Q: A phenylalanine on a target loop, beside a largely hydrophobic helical surface, stands out at this site. The target is RNA polymerase subunit sigma-24 from Aeromonas, possibly just one domain, and the binder is a 67-residue minibinder.

Target: MNDKPALNSVGAALYRYAYFMTQSQDLSESMVFLVQDRARMMLSHTRHQMPLVWLVKMLREYCLHLQLDEGVNAERRGDGYFTESDLNTPVNHLIEKVRDEIIQLPLYLREPLVLQIVFGMSIRDIAWLLGVTALNIEKRVFDAKSIIFYKSVATH

Starting binder: MTLKEVMEKNVKKLKKAYEKTGSFEDEDVKKKGFKLKLLIFAFAALEDENIEDLSEEEVEKLAEQFA

In silico complex, binder last:
């Protein structure tokens, strides 16, 4: 029971990561299926649970074989978290607005942010996965949150 | 309480705080705005996960993991 529930419990998170990276329901479903199928085969041979970070590594490798949207450059404006108009906007629309803002992030900011918010990965684990320093990831995550948390002004 | 109801409650709290001063520079407005933004982040990332049975306290715990 423990072997199989762990894989099922993370499937939704794997899909959300894949969707933020690819922006495609079909690709995301296919890649998550492949990752879960490969993990089940490995578990049936070893009886060990596969760590989440290894599932994410496999999924990321599938995503890297695709042409991902590079996103749009933006800078933090430094104002508050919402406009007056946002206070009169239905919650479902505010959620979709944030999803769109995440998807539009430059890829180098988008991926580390998504890894942190979707999987709860530590800065250290993200740095290991991406092959860069922890300080680099810390800055990228900070910059990504600054763009999304505060209203930004596009550089172009 | 559903996810939407928790977030709508927090929108109302923020709106009330904003109405007191008319300013997003007010410290109470800033605190409530940050909390609401974190809640929206959490739910944007966790769409479709058992939303209808979460207490306000459980939602706040989820938001803390994104801070």
């Amino acid at each position: 029971m423990n072997d199989k529930p762990a894989l099922n419990s993370v499937g939704a998170a794997l899909y959300r990561y894949a969707y933020f990276m690819t922006q495609s329901q079909d690709l995301s479903e296919s890649m998550v299926f492949l990752v879960q199928d490969r993990a089940r085969m490995m578990l049936s041979h070893t009886r060990h649970q596969m760590p989440l970070v290894w599932l994410v590594k496999m999924l990321r490798e599938y995503c890297l074989h695709l042409q991902l949207d590079e996103g749009v450059n933006a800078e933090r404006r430094g104002d508050g978290y919402f406009t007056e108009s946002d206070l009169n906007t239905p919650v479902n629309h505010l959620i979709e607005k944030v999803r769109d803002e995440i998807i539009q992030l430059p890829l180098y900011l988008r991926e580390p942010l998504v890894l942190q918010i979707v999987f709860g990965m530590s800065i250290r684990d993200i740095a290991w996965l991406l092959g860069v320093t922890a300080l680099n990831i810390e800055k990228r995550v900070f910059d990504a949150k600054s763009i999304i948390f505060y209203k930004s002004v596009a550089t172009h | 309480m559903t996810l939407k109801e928790v977030m709508e409650k927090n929108v109302k709290k923020l709106k009330k705080a904003y109405e007191k001063t008319g300013s997003f520079e007010d410290e109470d407005v800033k605190k409530k705005g940050f909390k609401l933004k974190l809640l929206i982040f959490a739910f944007a990332a966790l769409e479709d996960e058992n939303i209808e049975d979460l207490s306000e306290e459980e939602v706040e715990k989820l938001a803390e993991q994104f801070a």

How do they meet?

A: The structures and binding effects are all computed, and none of these binders has been made or tested. That phenylalanine is target F82. Binder helix 1 lies along target L87, N88 and V91, helix 2 covers F82, I95, V98 and F149, and helix 3 reaches K145. Each variant is compared with the parent, the best design so far.

Q: Binder K4, in helix 1, only grazes target N92. What does K4N do?

A: It is predicted to be neutral, so the parent stays. The asparagine brushes target V91 instead, probably trading one marginal contact for another.

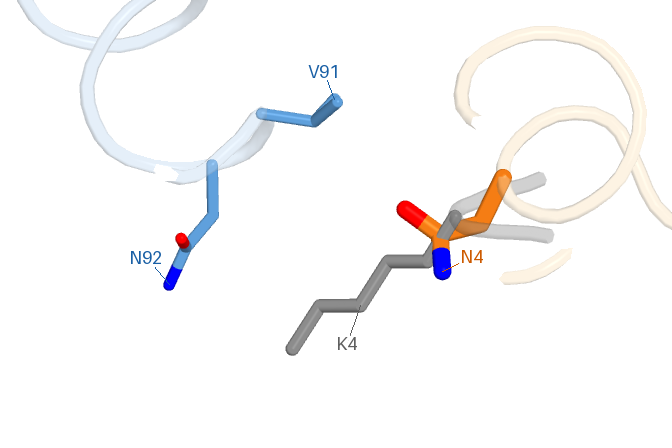
K4N near target V91 and N92, with the old side chain gray, the new one orange and target residues blue. In every panel, a dashed line is a polar contact in that particular model; some don't hold up in repeat predictions, and the text doesn't count them.

Q: Binder I40, in helix 2, sits against target F82, L94, I95 and V98. How does I40F fare?

A: It scores below the parent. The ring adds target V91, but binder A44 and E47 lose contacts with target R99. Extra bulk in an already filled spot may displace the end of the helix.

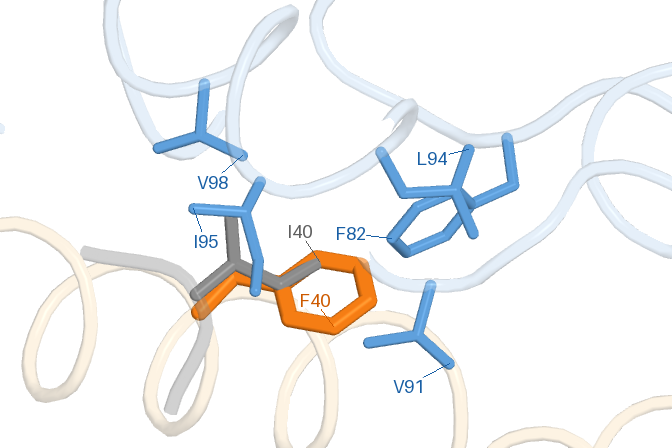
I40F among target F82, V91, L94, I95 and V98.

Q: Binder A45, late in helix 2, touches target I117 and hydrogen-bonds through its backbone to R16. What about A45V?

A: A predicted loss. Valine keeps both contacts and adds target V118, while binder K37 gains a hydrogen bond and F34 leaves target Y81. The branched side chain may shift how the helix sits.

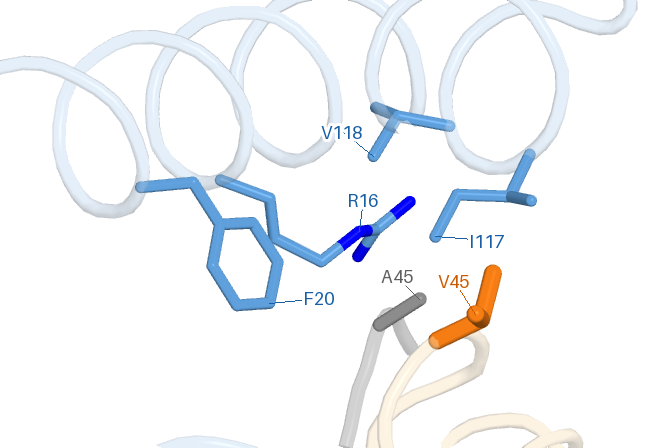
A45V with target R16, F20, I117 and V118.

Q: Its neighbor A44 rests on target V98, with a backbone hydrogen bond to R99. What happens with A44F?

A: This substitution is predicted to be beneficial, and the variant becomes the parent. The ring contacts target F20, I95, V98, R99 and I102, and the backbone now bonds to R16. It likely fills a hydrophobic hollow that alanine leaves empty, outweighing the contacts lost from binder A45 to target I117 and from E47 to R99.

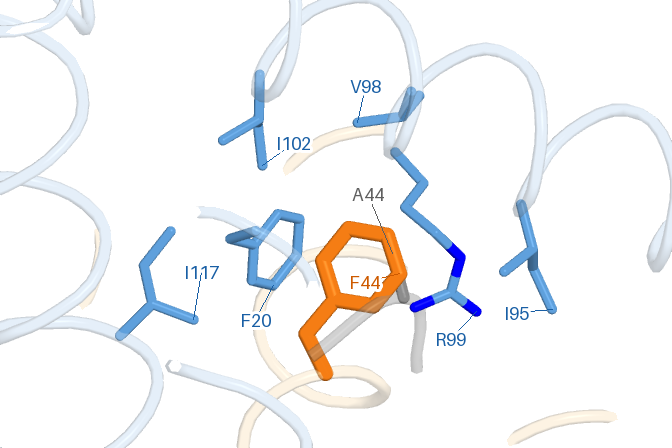
A44F among target F20, I95, V98, R99, I102 and I117.

Q: Binder F24, in the loop after helix 1, lies on target F82, T83, E84 and L87. And F24K?

A: A predicted gain, carried forward alongside A44F. Lysine gives up those contacts for a salt bridge with target D79, while binder Y18 gains contact with T83 and a hydrogen bond to the F82 backbone. Charge pairing probably suits this acidic stretch, and removing the ring may let Y18 settle in.

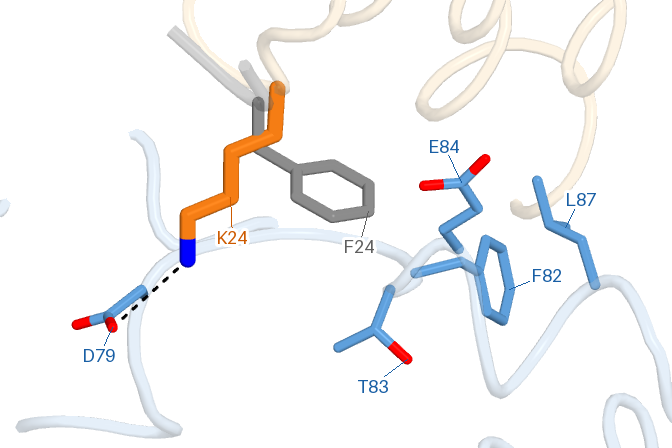
F24K with target D79, F82, T83, E84 and L87.

Q: In this parent, binder A45 has only its backbone bond to target R16. How does A45I compare?

A: It is inferior by the score. Isoleucine reaches target I117, but the R16 bond disappears. As with valine, a branched side chain seems to fit poorly here.

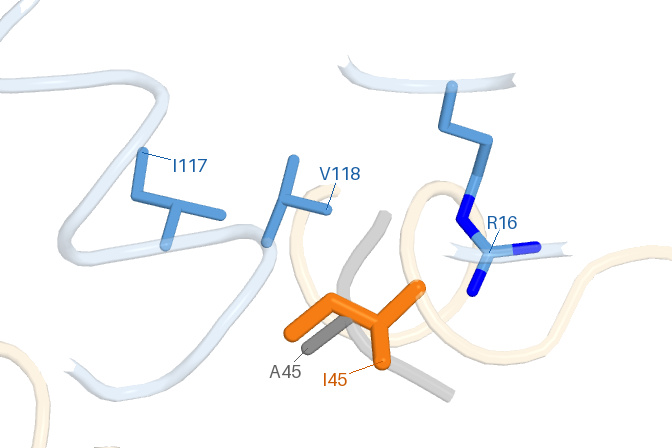
A45I near target R16, I117 and V118.

Q: Binder F43, in helix 2, leans on target I95. What does F43I do?

A: It is predicted to be deleterious. The I95 contact survives and binder F34 picks up target V153, but binder A67 loses its backbone bond to K145. The ring may cover I95 better, though the contacts leave the cause unclear.

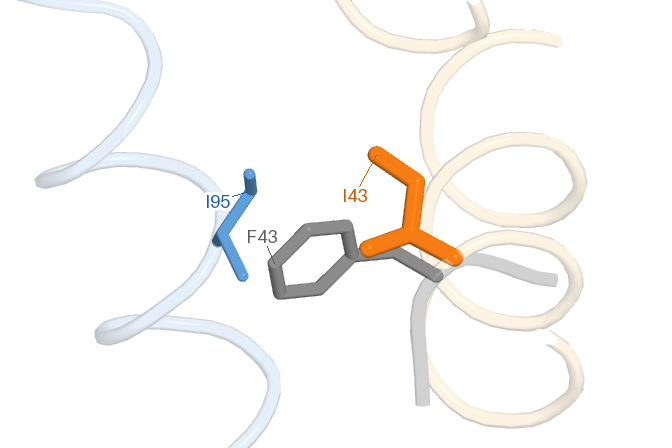
F43I beside target I95.

Q: Binder G33, also in helix 2, makes only glancing contact with target F82. What about G33T?

A: The score is essentially unchanged, and glycine stays. Threonine settles against target F82 and S152, while binder Y18 slips off T83. The two effects may cancel.

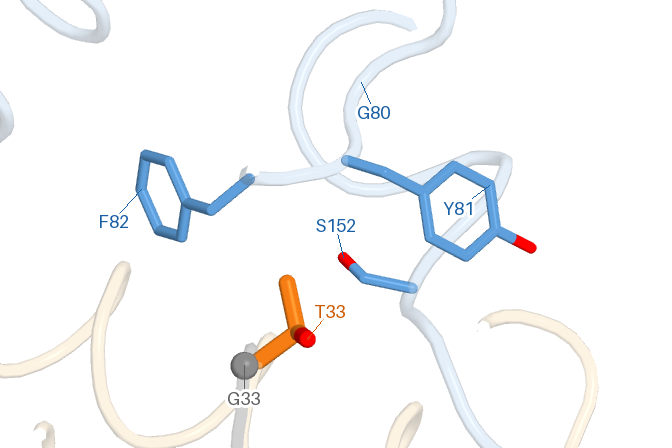
G33T with target G80, Y81, F82 and S152.

Q: Binder E8, in helix 1, rests against target V91. How does E8L turn out?

A: A large predicted loss. Leucine might seem a natural partner for valine, yet it holds no steady contact with the target. Glutamate may help maintain the binding arrangement, but that one lost contact hardly explains so large a drop.

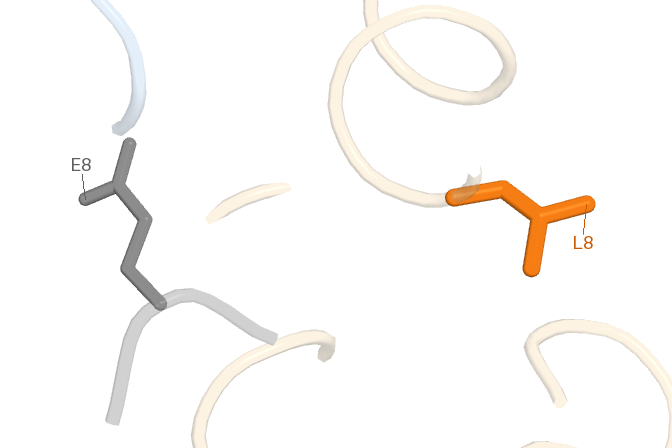
E8L, with the old binder laid onto the new pose and no target residue close enough to draw.

Q: What does A45V do on the current parent, where the alanine's only contact is its backbone bond to target R16?

A: It scores below the parent here too. Valine touches target I117 and loses the R16 bond. Since that bond survives in the earlier valine variant, the shared problem is more likely bulk or branching, which helices accommodate less readily than alanine.

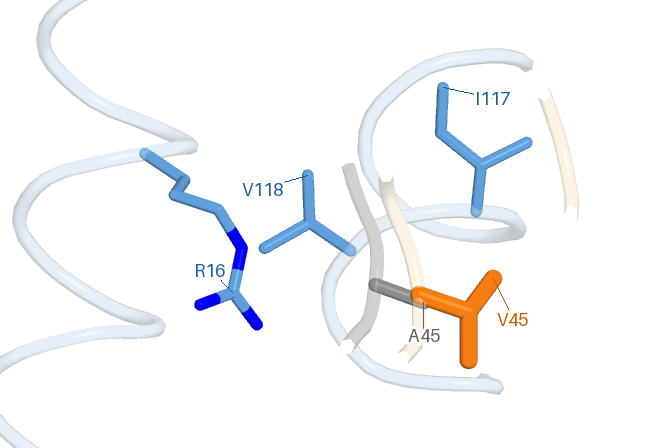
A45V near target R16, I117 and V118.

Q: Back at binder F43, which lies on target I95, how does F43L do?

A: The prediction is a loss. Leucine keeps the I95 contact, but binder K4 loses a hydrogen bond to target N92. Neither aliphatic replacement matches phenylalanine, suggesting that its broad ring helps seat the binder.

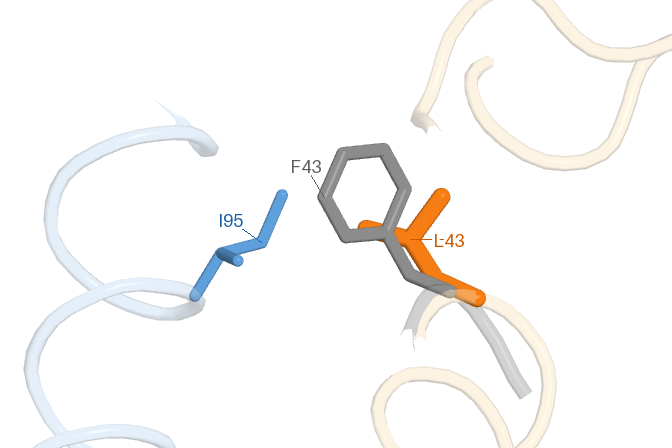
F43L beside target I95.

Q: In the parent, K4 has that bond to target N92 and also touches V91. What about K4F?

A: The variant is inferior by the score. The ring lies across target V91, N92 and I95, and binder V11 reaches L94, but the N92 bond goes, as does the bond from binder A67 to target K145. With asparagine tolerated earlier, this position may simply prefer a polar residue.

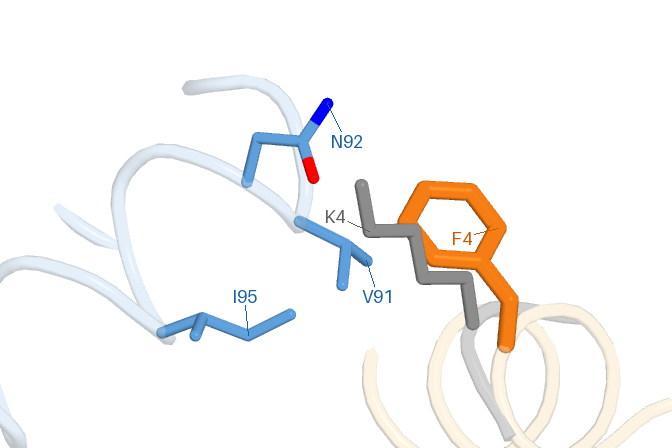
K4F with target V91, N92 and I95.

Q: Binder K24 forms the salt bridge with target D79. What follows from K24N?

A: It is predicted to be deleterious. Asparagine only skims target F82, and binder Y18 loses its hold on F82, T83 and L87. This suggests that lysine's reach and charge matter, beyond merely replacing the original ring.

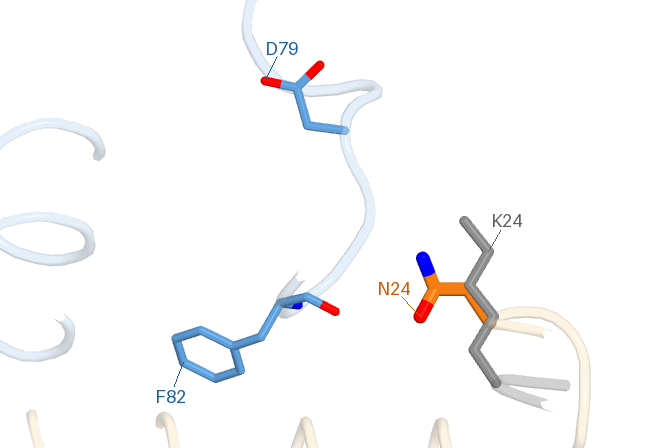
K24N near target D79 and F82.

Q: Binder A67, the C-terminal residue, bonds through its backbone to target K145. And A67D?

A: It is predicted to be neutral and is not kept. Aspartate just brushes target F142. Binder F66 also loses its backbone bond to K145 but packs against K145 and F149, and binder I40 gains contact with F82, which may compensate.

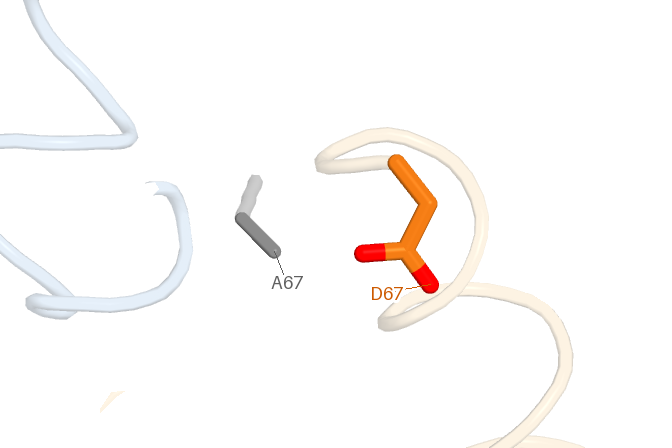
A67D, with the old binder laid onto the new pose and no target residue close enough to draw.

Q: Binder Y18, in helix 1, bonds to the backbone of target F82 and touches T83, E84 and L87. What does Y18P do?

A: It scores far below the parent. Proline makes no lasting target contact, the salt bridge from binder K24 to target D79 breaks, and binder M7 leaves I95. Proline lacks both tyrosine's hydroxyl and a backbone NH, so it probably disturbs the helix as well as removing an anchor.

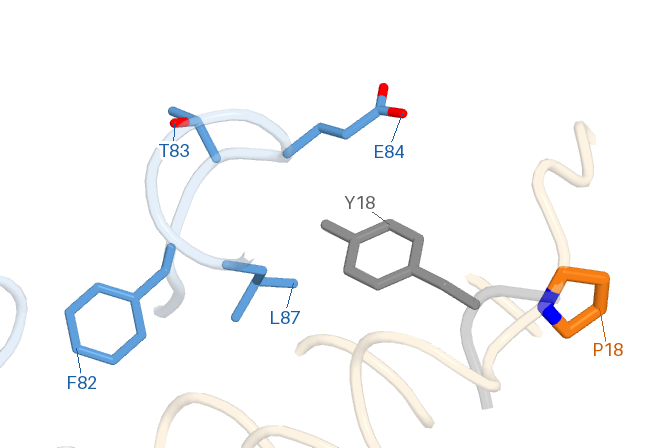
Y18P with target F82, T83, E84 and L87.

Q: Binder V11, midway along helix 1, touches target L87. How does V11Y fare?

A: The result is a predicted loss. Tyrosine bonds to the backbone of target D86, L87 and T89 and packs against L87, T89, V91 and L94. However, binder M7 leaves V91, and binder K15 and Y18 lose their hydrogen bonds. The large ring probably wedges helix 1 out of position.

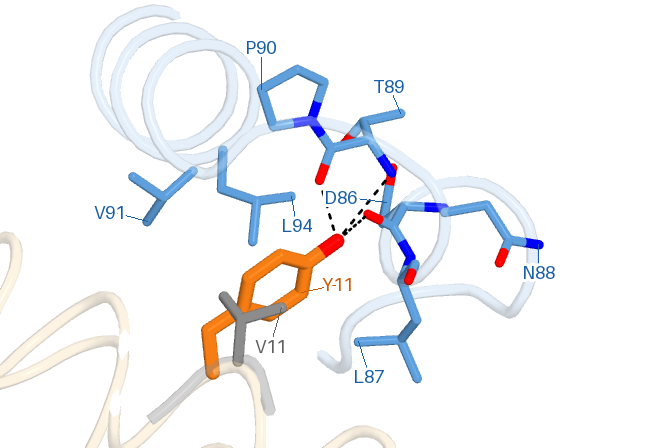
V11Y among target D86, L87, N88, T89, P90, V91 and L94.

Q: Binder L36, in helix 2, sits on target F82. What about L36F?

A: It scores below the parent. Phenylalanine adds target L94, but binder V11 loses L87 and Y18 loses F82 and T83. The added bulk may crowd the region where both helices meet the target loop.

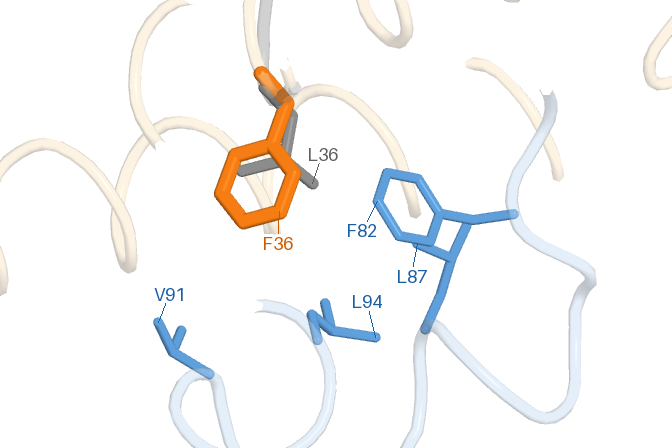
L36F with target F82, L87, V91 and L94.

Q: Which design is best overall?

A: The one carrying F24K+A44F, a large predicted gain over the start, with a confidently modelled interface.

Final binder: MTLKEVMEKNVKKLKKAYEKTGSKEDEDVKKKGFKLKLLIFAFFALEDENIEDLSEEEVEKLAEQFA

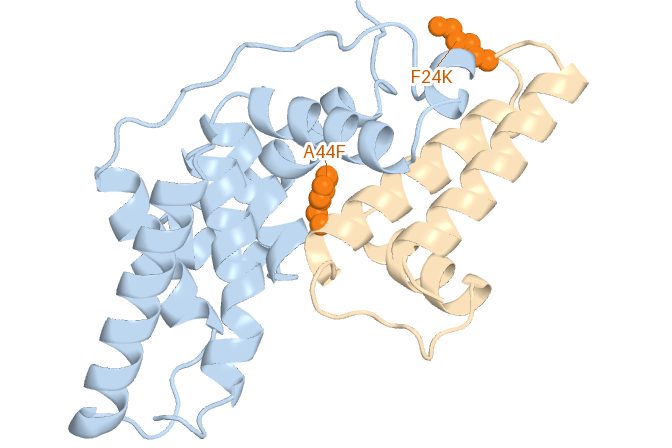
The final complex, with the target pale blue, the binder pale orange and the F24K and A44F side chains as orange spheres.

Q: What does this target want from a binder?

A: The predictions favor a hydrophobic face on helix 2. Binder F44 fills the space among target F20, I95, V98, R99 and I102, while F41 covers V98, I102, I117, I148 and F149. Beside them, the preference is for a ring at binder position 43, aliphatic residues at 36 and 40, and alanine at 45.

Around that core, the predictions favor polar partners: binder K24 for target D79, Y18 for the F82 backbone, and K4 for N92. Binder K15 and K37 also pair with target N88 and E101, though no variant probes them. Glutamate at binder position 8 and a compact valine at 11 are worth retaining.

The substitutions to avoid are aromatic rings at binder positions 4, 11, 36 and 40, branching at 45, leucine at 8 and proline at 18. Added bulk brings a predicted gain where there seems to be room for it, and elsewhere tends to cost neighboring contacts.